Nanobody design against a Streptomyces sigma-70-like protein

The target is a sigma-70-like protein from Streptomyces, possibly a single domain of it: MGGIEVLEVLIPADLAAFCSRRCPLYARYSSLRTSNWAAGTEIAAAALGDLALLWQEALESPSPAALSWHLLSRRVARSVRGQAADRLHKSLSARQADVVLLRYRLGLTARDAADIMGIATADVLVASRAALRSLP

The starting binder is a nanobody, numbered sequentially along its chain: QVQLVESGGGLVQAEGSLRLSCLVSGDISDFFYLGWYRQAPGKQREFVARISSSGSTNYADSVRGRFTISKDNSKKTLYLQMGSLQPEDTAVYYCRLLQDGVYWGQGTQVTVSS

A model of the two together, with the target as the first chain:
């Protein structure tokens, strides 16, 4: 695993901690969205690589979590384009669909989902209620 | 193939106003931030203002209250309304997109005479 060790030496400690906390969840979310563990794991790693290249931008932003979530969400959405129906993301807004997945498929609390997405907990609760009204 | 093209710069007297435009081409439906930066001669490029896809805005302290950032999604155009201009606002103003990376326009010169 020499490539992983070299990467850790080159990464600032705060970035490494940020990625370490998020990588397992990103892999689970991406695997769920793509229905493919290998693809999901690769997408999660690629998104955190994007964040590494943009870490200075993230630190200067109001929310590194929001930028990080954006980078992941963009890669996942592009990966599933044209694939079998992602019914949740086809019938709900992206925010609503992601809140449903994080809270109810992946078991996160509203607060933990908010922390991951880089949005207010109130926005997660609003999105949850809106999504539940739209689902049968 | 995202491209950003600024316009609207020019020479203006102190206390005057200008509106900068940035025409964005390419697919930016999922952008994170659009914004304006500026670079005065001999200085580093500095943040001026940004707007998120949801419409949330942020401003540098030096321009808060004098500048207003906005976007028109149908025209794919970002704006910066600059009021109460002072000579220290003289700079090249750059449009910037943060999406899957950072994209810059070529800049437009703003010169504020005393």
């Amino acid at each position: 695993m020499g490539g992983i060790e070299v990467l850790e030496v080159l990464i600032p400690a705060d970035l490494a901690a940020f990625c370490s906390r998020r990588c397992p969840l990103y892999a689970r979310y991406s695997s769920l969205r793509t229905s493919n563990w290998a693809a999901g794991t690769e997408i999660a790693a690629a998104a955190l690589g994007d964040l590494a290249l943009l870490w200075q931008e993230a630190l200067e932003s109001p929310s590194p979590a929001a930028l990080s979530w954006h980078l992941l969400s963009r890669r996942v959405a592009r990966s599933v384009r044209g694939q079998a129906a992602d019914r949740l993301h086809k019938s709900l807004s992206a925010r609503q669909a992601d809140v449903v997945l994080l809270r109810y498929r992946l078991g996160l609390t509203a607060r933990d989902a908010a922390d991951i997405m880089g949005i207010a907990t109130a926005d997660v609760l609003v999105a949850s209620r809106a999504a539940l009204r739209s689902l049968p | 193939q995202v491209q950003l093209v600024e316009s609207g710069g020019g020479l203006v007297q102190a206390e005057g106003s200008l509106r900068l435009s940035c025409l964005v081409s390419g697919d930016i439906s999922d952008f994170f931030y659009l914004g304006w930066y500026r670079q005065a001669p001999g200085k580093q490029r500095e943040f001026v203002a940004r707007i998120s896809s949801s419409g949330s805005t942020n401003y540098a302290d030096s321009v808060r209250g004098r500048f207003t950032i906005s976007k028109d999604n149908s025209k794919k155009t970002l704006y910066l309304q600059m009021g109460s201009l002072q000579p220290e606002d003289t700079a090249v103003y750059y449009c910037r997109l943060l999406q899957d990376g950072v994209y810059w326009g070529q800049g437009t010169q703003v010169t504020v005479s005393s």

All structures and binding outcomes here are computed predictions, with no measurements behind them.

1. If the reference (the best design so far, here the starting nanobody) acquires L98S, which way is binding predicted to move? Sharply downward. Leu98, in the binder's CDR3 loop, rests against the target's Leu54 and Leu67, whereas the serine variant cannot be placed on the target with confidence. A small polar side chain is probably a poor cover for these greasy residues. Leu98 stays.

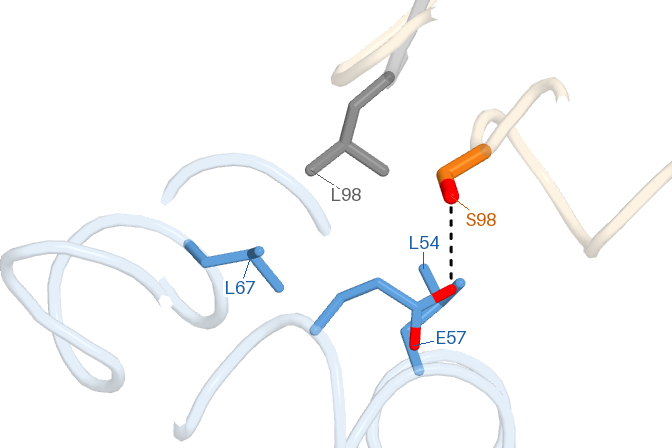
L98S near the target's Leu54, Glu57 and Leu67, with the old side chain gray, the new one orange and target residues blue. The close-ups each come from a single predicted structure, whose polar contacts are dashed; only those that persist from model to model count as bonds in the text.

2. A quick check on Q99R: predicted gain, loss or wash? A gain. In CDR3, both Gln99 and Arg99 lie against the target's Arg74 and make a backbone hydrogen bond with its His70. The replacement also brings two positive charges close together, normally a penalty, so the contacts do not explain the improvement. The Arg99 design becomes the reference.

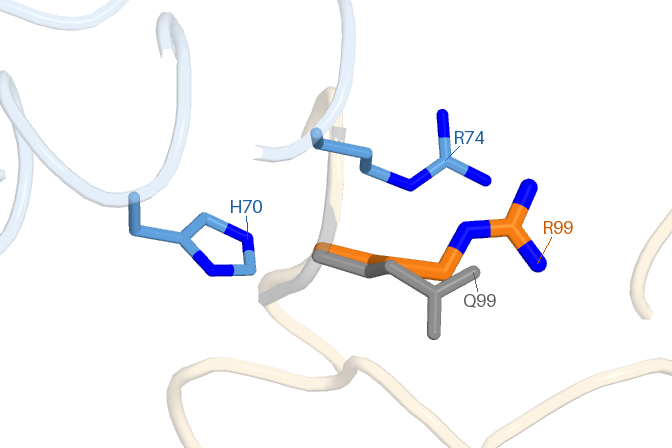
Q99R with the target's His70 and Arg74.

3. True or false: D100Q, G101Y and V102H together would cost the binder some predicted binding. True, and a great deal. In the reference's CDR3, Asp100 forms a salt bridge with the target's Arg74, Gly101 grazes its Leu54, and Val102 leans on its Glu57. The variant has no reliable modelled position. Lost charge or added bulk could be responsible, but the replacements cannot be judged separately, and none is kept.

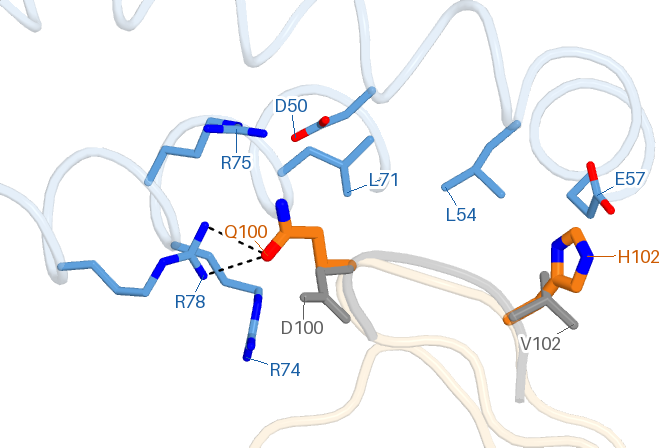
D100Q and V102H amid target residues including Leu54, Glu57 and Arg74.

4. Suppose the reference takes on D30N, L98I and V102F: where is binding expected to go? Far down. The binder's Asp30, in CDR1, has a salt bridge to the target's Arg74 and a backbone hydrogen bond to its His70. Asparagine removes that charge, while isoleucine and phenylalanine reshape the side chains facing the target's Leu54, Leu67 and Glu57. No trustworthy complex emerges, and any of these changes might be the cause. The reference stands.

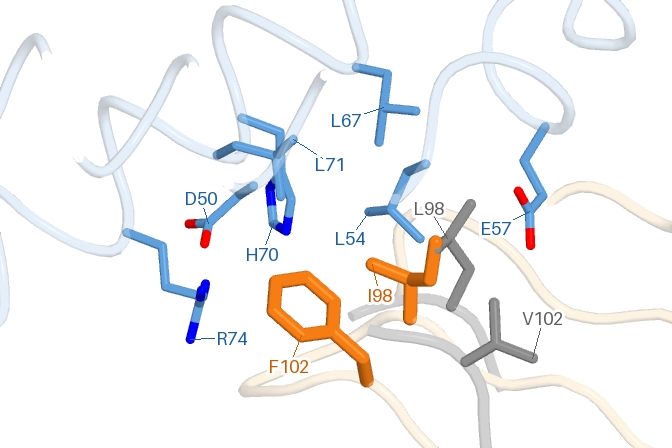
V102F and L98I with target residues including Leu54, Glu57 and Leu67.

5. Is F31P a gain, a loss or a wash in the prediction? A loss. This CDR1 position only brushes the target's His70 with either side chain, but its surroundings shift. The binder's Asp27 gains a salt bridge and its Ser29 a backbone hydrogen bond to the target's Arg74. Meanwhile, the binder's Asp30 and Asp100 stop nestling against that arginine, and its Arg99 loses the hydrogen bond to the target's His70. Proline restricts the backbone and may be resetting the loop, so Phe31 remains.

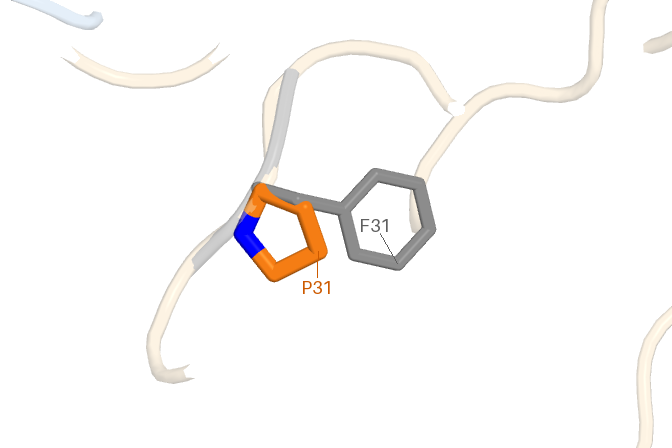
F31P, with no target residue near enough to be drawn.

6. True or false: combining F32L, Y33L and G101N would weaken predicted binding. True, severely. In CDR1, Phe32 spreads across the target's Ala66, Leu67 and His70, and Tyr33 sits against its Pro62. The variant shrinks both, adds a polar side chain at CDR3 position 101, and has no dependable placement. Losing the broad Phe32 ring is a plausible cause, though it is not tested alone. All three replacements are dropped.

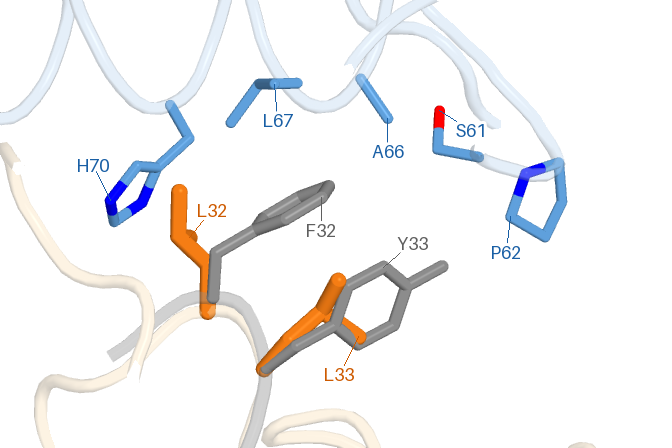
F32L and Y33L laid onto the earlier design's pose, beside the target's Ser61, Pro62, Ala66, Leu67 and His70.

7. Given Y33M, in which direction would computed binding move? Upward. The binder's Tyr33 lies against the target's Pro62, while methionine touches it only lightly here. A flexible nonpolar chain may suit this target loop better than a rigid ring, but the contacts alone do not account for the gain. Met33 joins Arg99 in the reference.

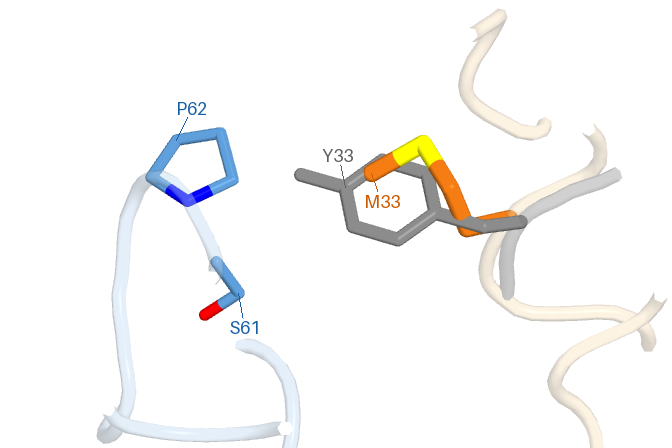
Y33M next to the target's Ser61 and Pro62.

8. What is the forecast for I28V, S54G and V102A together: gain, loss or wash? A loss. Binder positions 28 in CDR1 and 54 in CDR2 have no lasting contact with the target before or after. At position 102, valine's contact with the target's Glu57 gives way to alanine's faint touch on its Leu54 and Glu57. The binder's Leu98 also comes away from the target's Leu54 and Leu67. This round cannot apportion the blame, and the set is discarded.

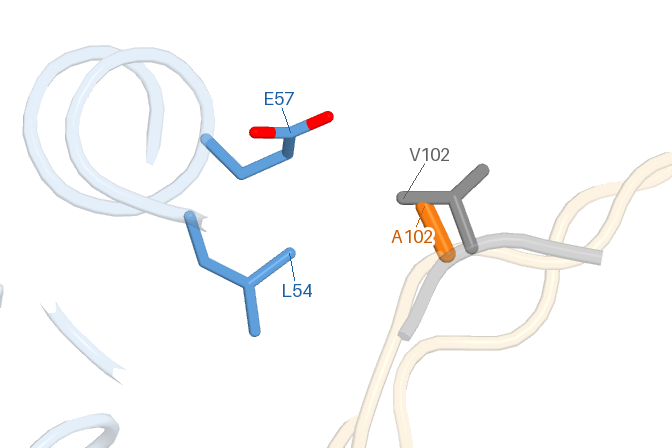
V102A with the target's Leu54 and Glu57.

9. True or false: V102A alone would reduce predicted binding. True, it declines. Alanine again only skims the target's Leu54 and Glu57, so this replacement is enough to cause a loss without its partners from round 8. Valine's extra carbons probably fill the space along the nonpolar stem of that glutamate. Val102 is retained.

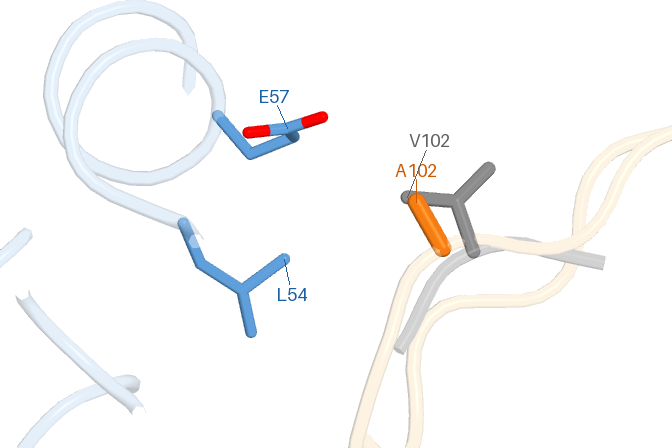
The single replacement V102A beside the target's Leu54 and Glu57.

10. Were the reference to acquire G101R, which way would modelled binding go? Essentially nowhere. Like glycine, arginine at this CDR3 position makes only glancing contact with the target's Leu54. The binder's Asp30 loses its salt bridge and close fit with the target's Arg74, and its Asp100 also fits less closely there. The contacts leave it unclear why this costs so little. The reference is unchanged.

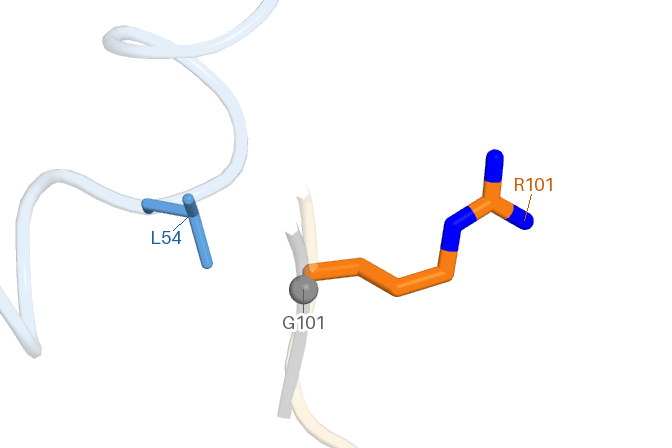
G101R near the target's Leu54.

11. Does D30E come out as a predicted gain, loss or wash? A loss. The binder's Glu30 keeps the salt bridge to the target's Arg74, but gives up aspartate's snug fit against it and the backbone hydrogen bond to the target's His70. The binder's Asp100 loses its hold on that arginine too. The charge is the same, so the extra length probably upsets the local geometry. Asp30 stays.

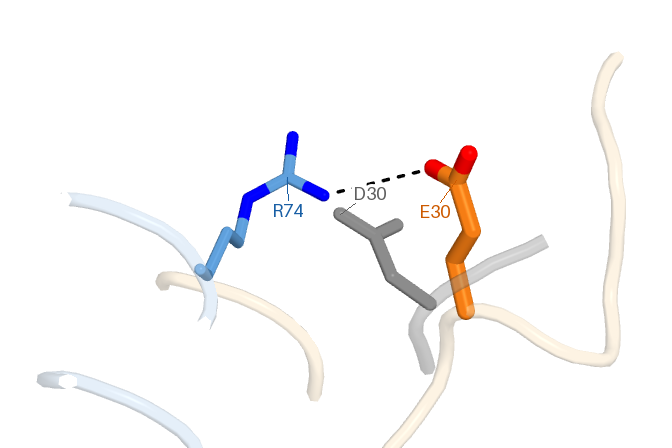
D30E with the target's Arg74.

12. True or false: R99Q would lower the binder's expected affinity. True, it falls. Glutamine preserves the contacts with the target's His70 and Arg74 and relieves the meeting of like charges, and the binder's Asp30 gains a salt bridge to the target's Arg78. The contacts therefore fail to explain the loss, but it agrees with round 2, now with Met33 present. Arg99 is kept.

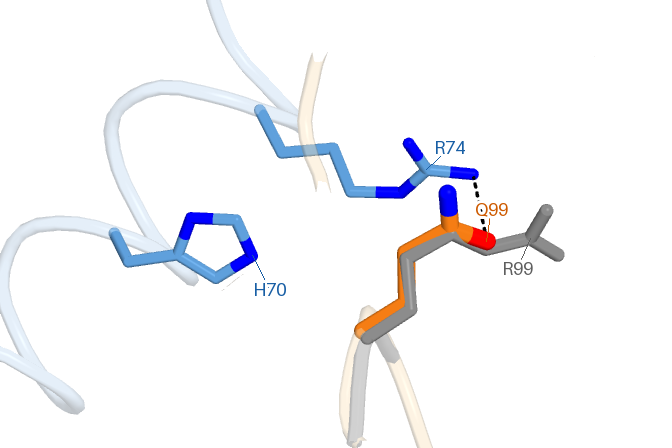
R99Q beside the target's His70 and Arg74.

13. If the reference receives just I28V, where does predicted binding head? It stays about level. Neither side chain at this CDR1 position holds a contact with the target, which may be why trimming one carbon matters little. The reference keeps Ile28.

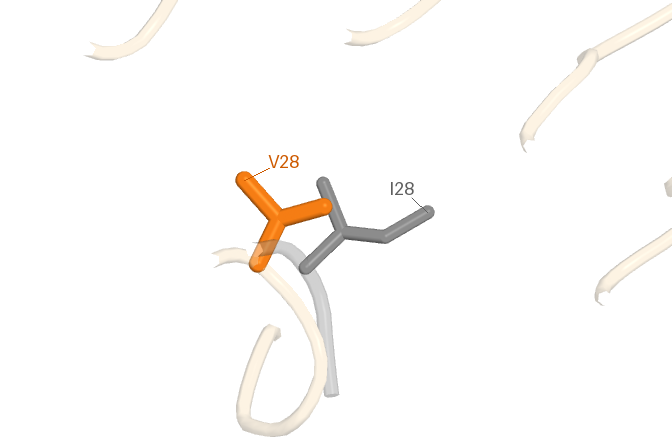
I28V, with no target residue within drawing range.

14. Taken together, are I28V, N58D and G101R a computed gain, loss or wash? A gain. Binder positions 28 and 58, the latter in CDR2, make no consistent target contact before or after, and position 101 still just grazes the target's Leu54. Elsewhere, the binder's Arg50 now hydrogen-bonds to the backbone of the target's Glu60 and settles against its Pro62. The salt bridges from binder Arg96 to target Glu57 and from binder Asp100 to target Arg74 disappear. Asp58 might help orient Arg50, but although the other replacements are neutral singly, N58D is never tested alone and the gain belongs to the combination. All three enter the reference.

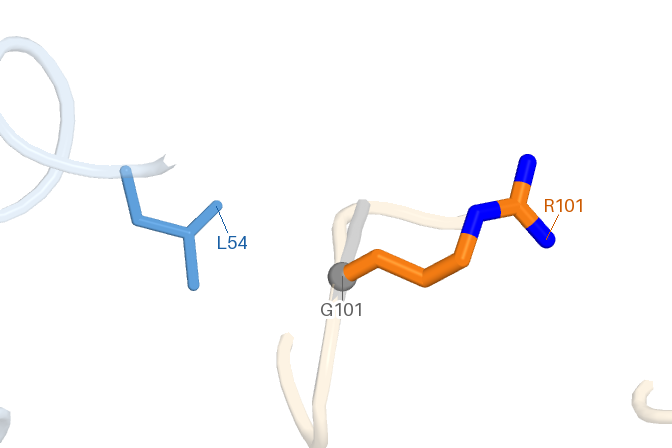
G101R, one of this round's replacements, near the target's Leu54.

15. True or false: V102A would cost this updated reference some predicted binding. True, binding drops. Valine's firm contact with the target's Glu57 again dwindles to a light touch on its Leu54 and Glu57. The repeated loss suggests that alanine is too small here, even with the neighbouring residue changed. Val102 remains.

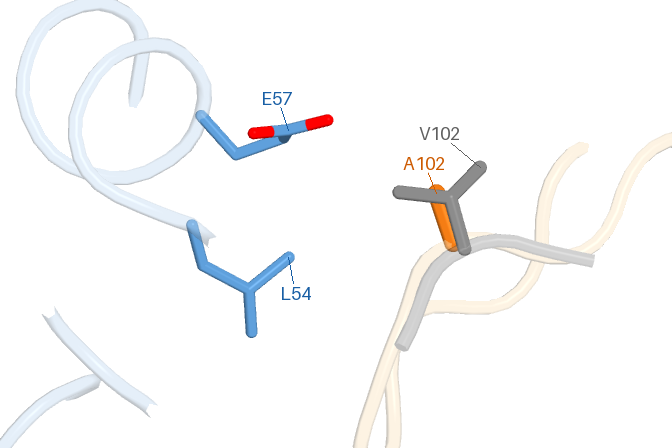
V102A in the updated reference, with the target's Leu54 and Glu57.

16. With R99G in the reference, which way should computed binding move? Steeply downward. The binder's Arg99 lies along the target's Arg74 and makes a backbone hydrogen bond with its His70. Glycine does neither and merely brushes the target's Leu54 and Leu71, while the binder's Leu98 picks up contact with the target's Glu57. Removing the side chain probably both empties the space and loosens CDR3. The replacement is rejected.

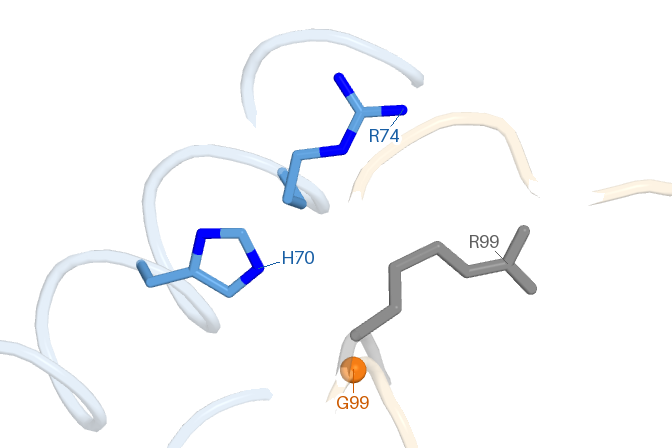
R99G with the target's His70 and Arg74.

The best design overall is the reference from round 14, which carries I28V, Y33M, N58D, Q99R and G101R. It has a confidently modelled interface and is predicted to bind far better than the starting nanobody.

Its sequence is: QVQLVESGGGLVQAEGSLRLSCLVSGDVSDFFMLGWYRQAPGKQREFVARISSSGSTDYADSVRGRFTISKDNSKKTLYLQMGSLQPEDTAVYYCRLLRDRVYWGQGTQVTVSS

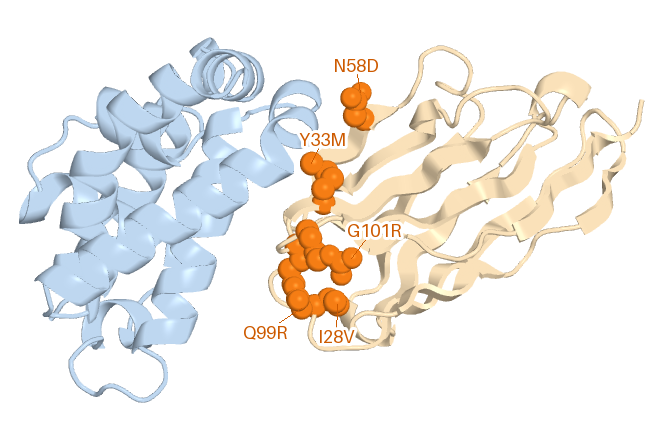
The whole final complex, with the target pale blue, the binder pale orange and the side chains that differ from the start as orange spheres.

Against this target, the predictions favor nonpolar cover for the helical patch formed by its Leu54, Ala66, Leu67 and His70. The binder supplies this with Leu98 and Phe32, although the case for phenylalanine rests on its contacts and a combined replacement. Beside the target's Glu57, the binder's Val102 consistently does better than alanine.

Around the target's His70 and Arg74, the predictions favor a short acidic side chain at binder position 30 and a long side chain at 99, with arginine ahead of glutamine despite the like charges. The binder's Asp100 also lies against that target arginine, but its salt bridge appears dispensable. Near the target's Pro62, methionine is preferred to tyrosine at binder position 33 and rests against the proline in the final model. There the binder's Arg50 also reaches the backbone of the target's Glu60.

The replacements to avoid, by prediction, are serine at binder position 98, glycine at 99, alanine at 102, glutamate at 30 and proline at 31. Changing several interface residues at once also fares poorly in these models.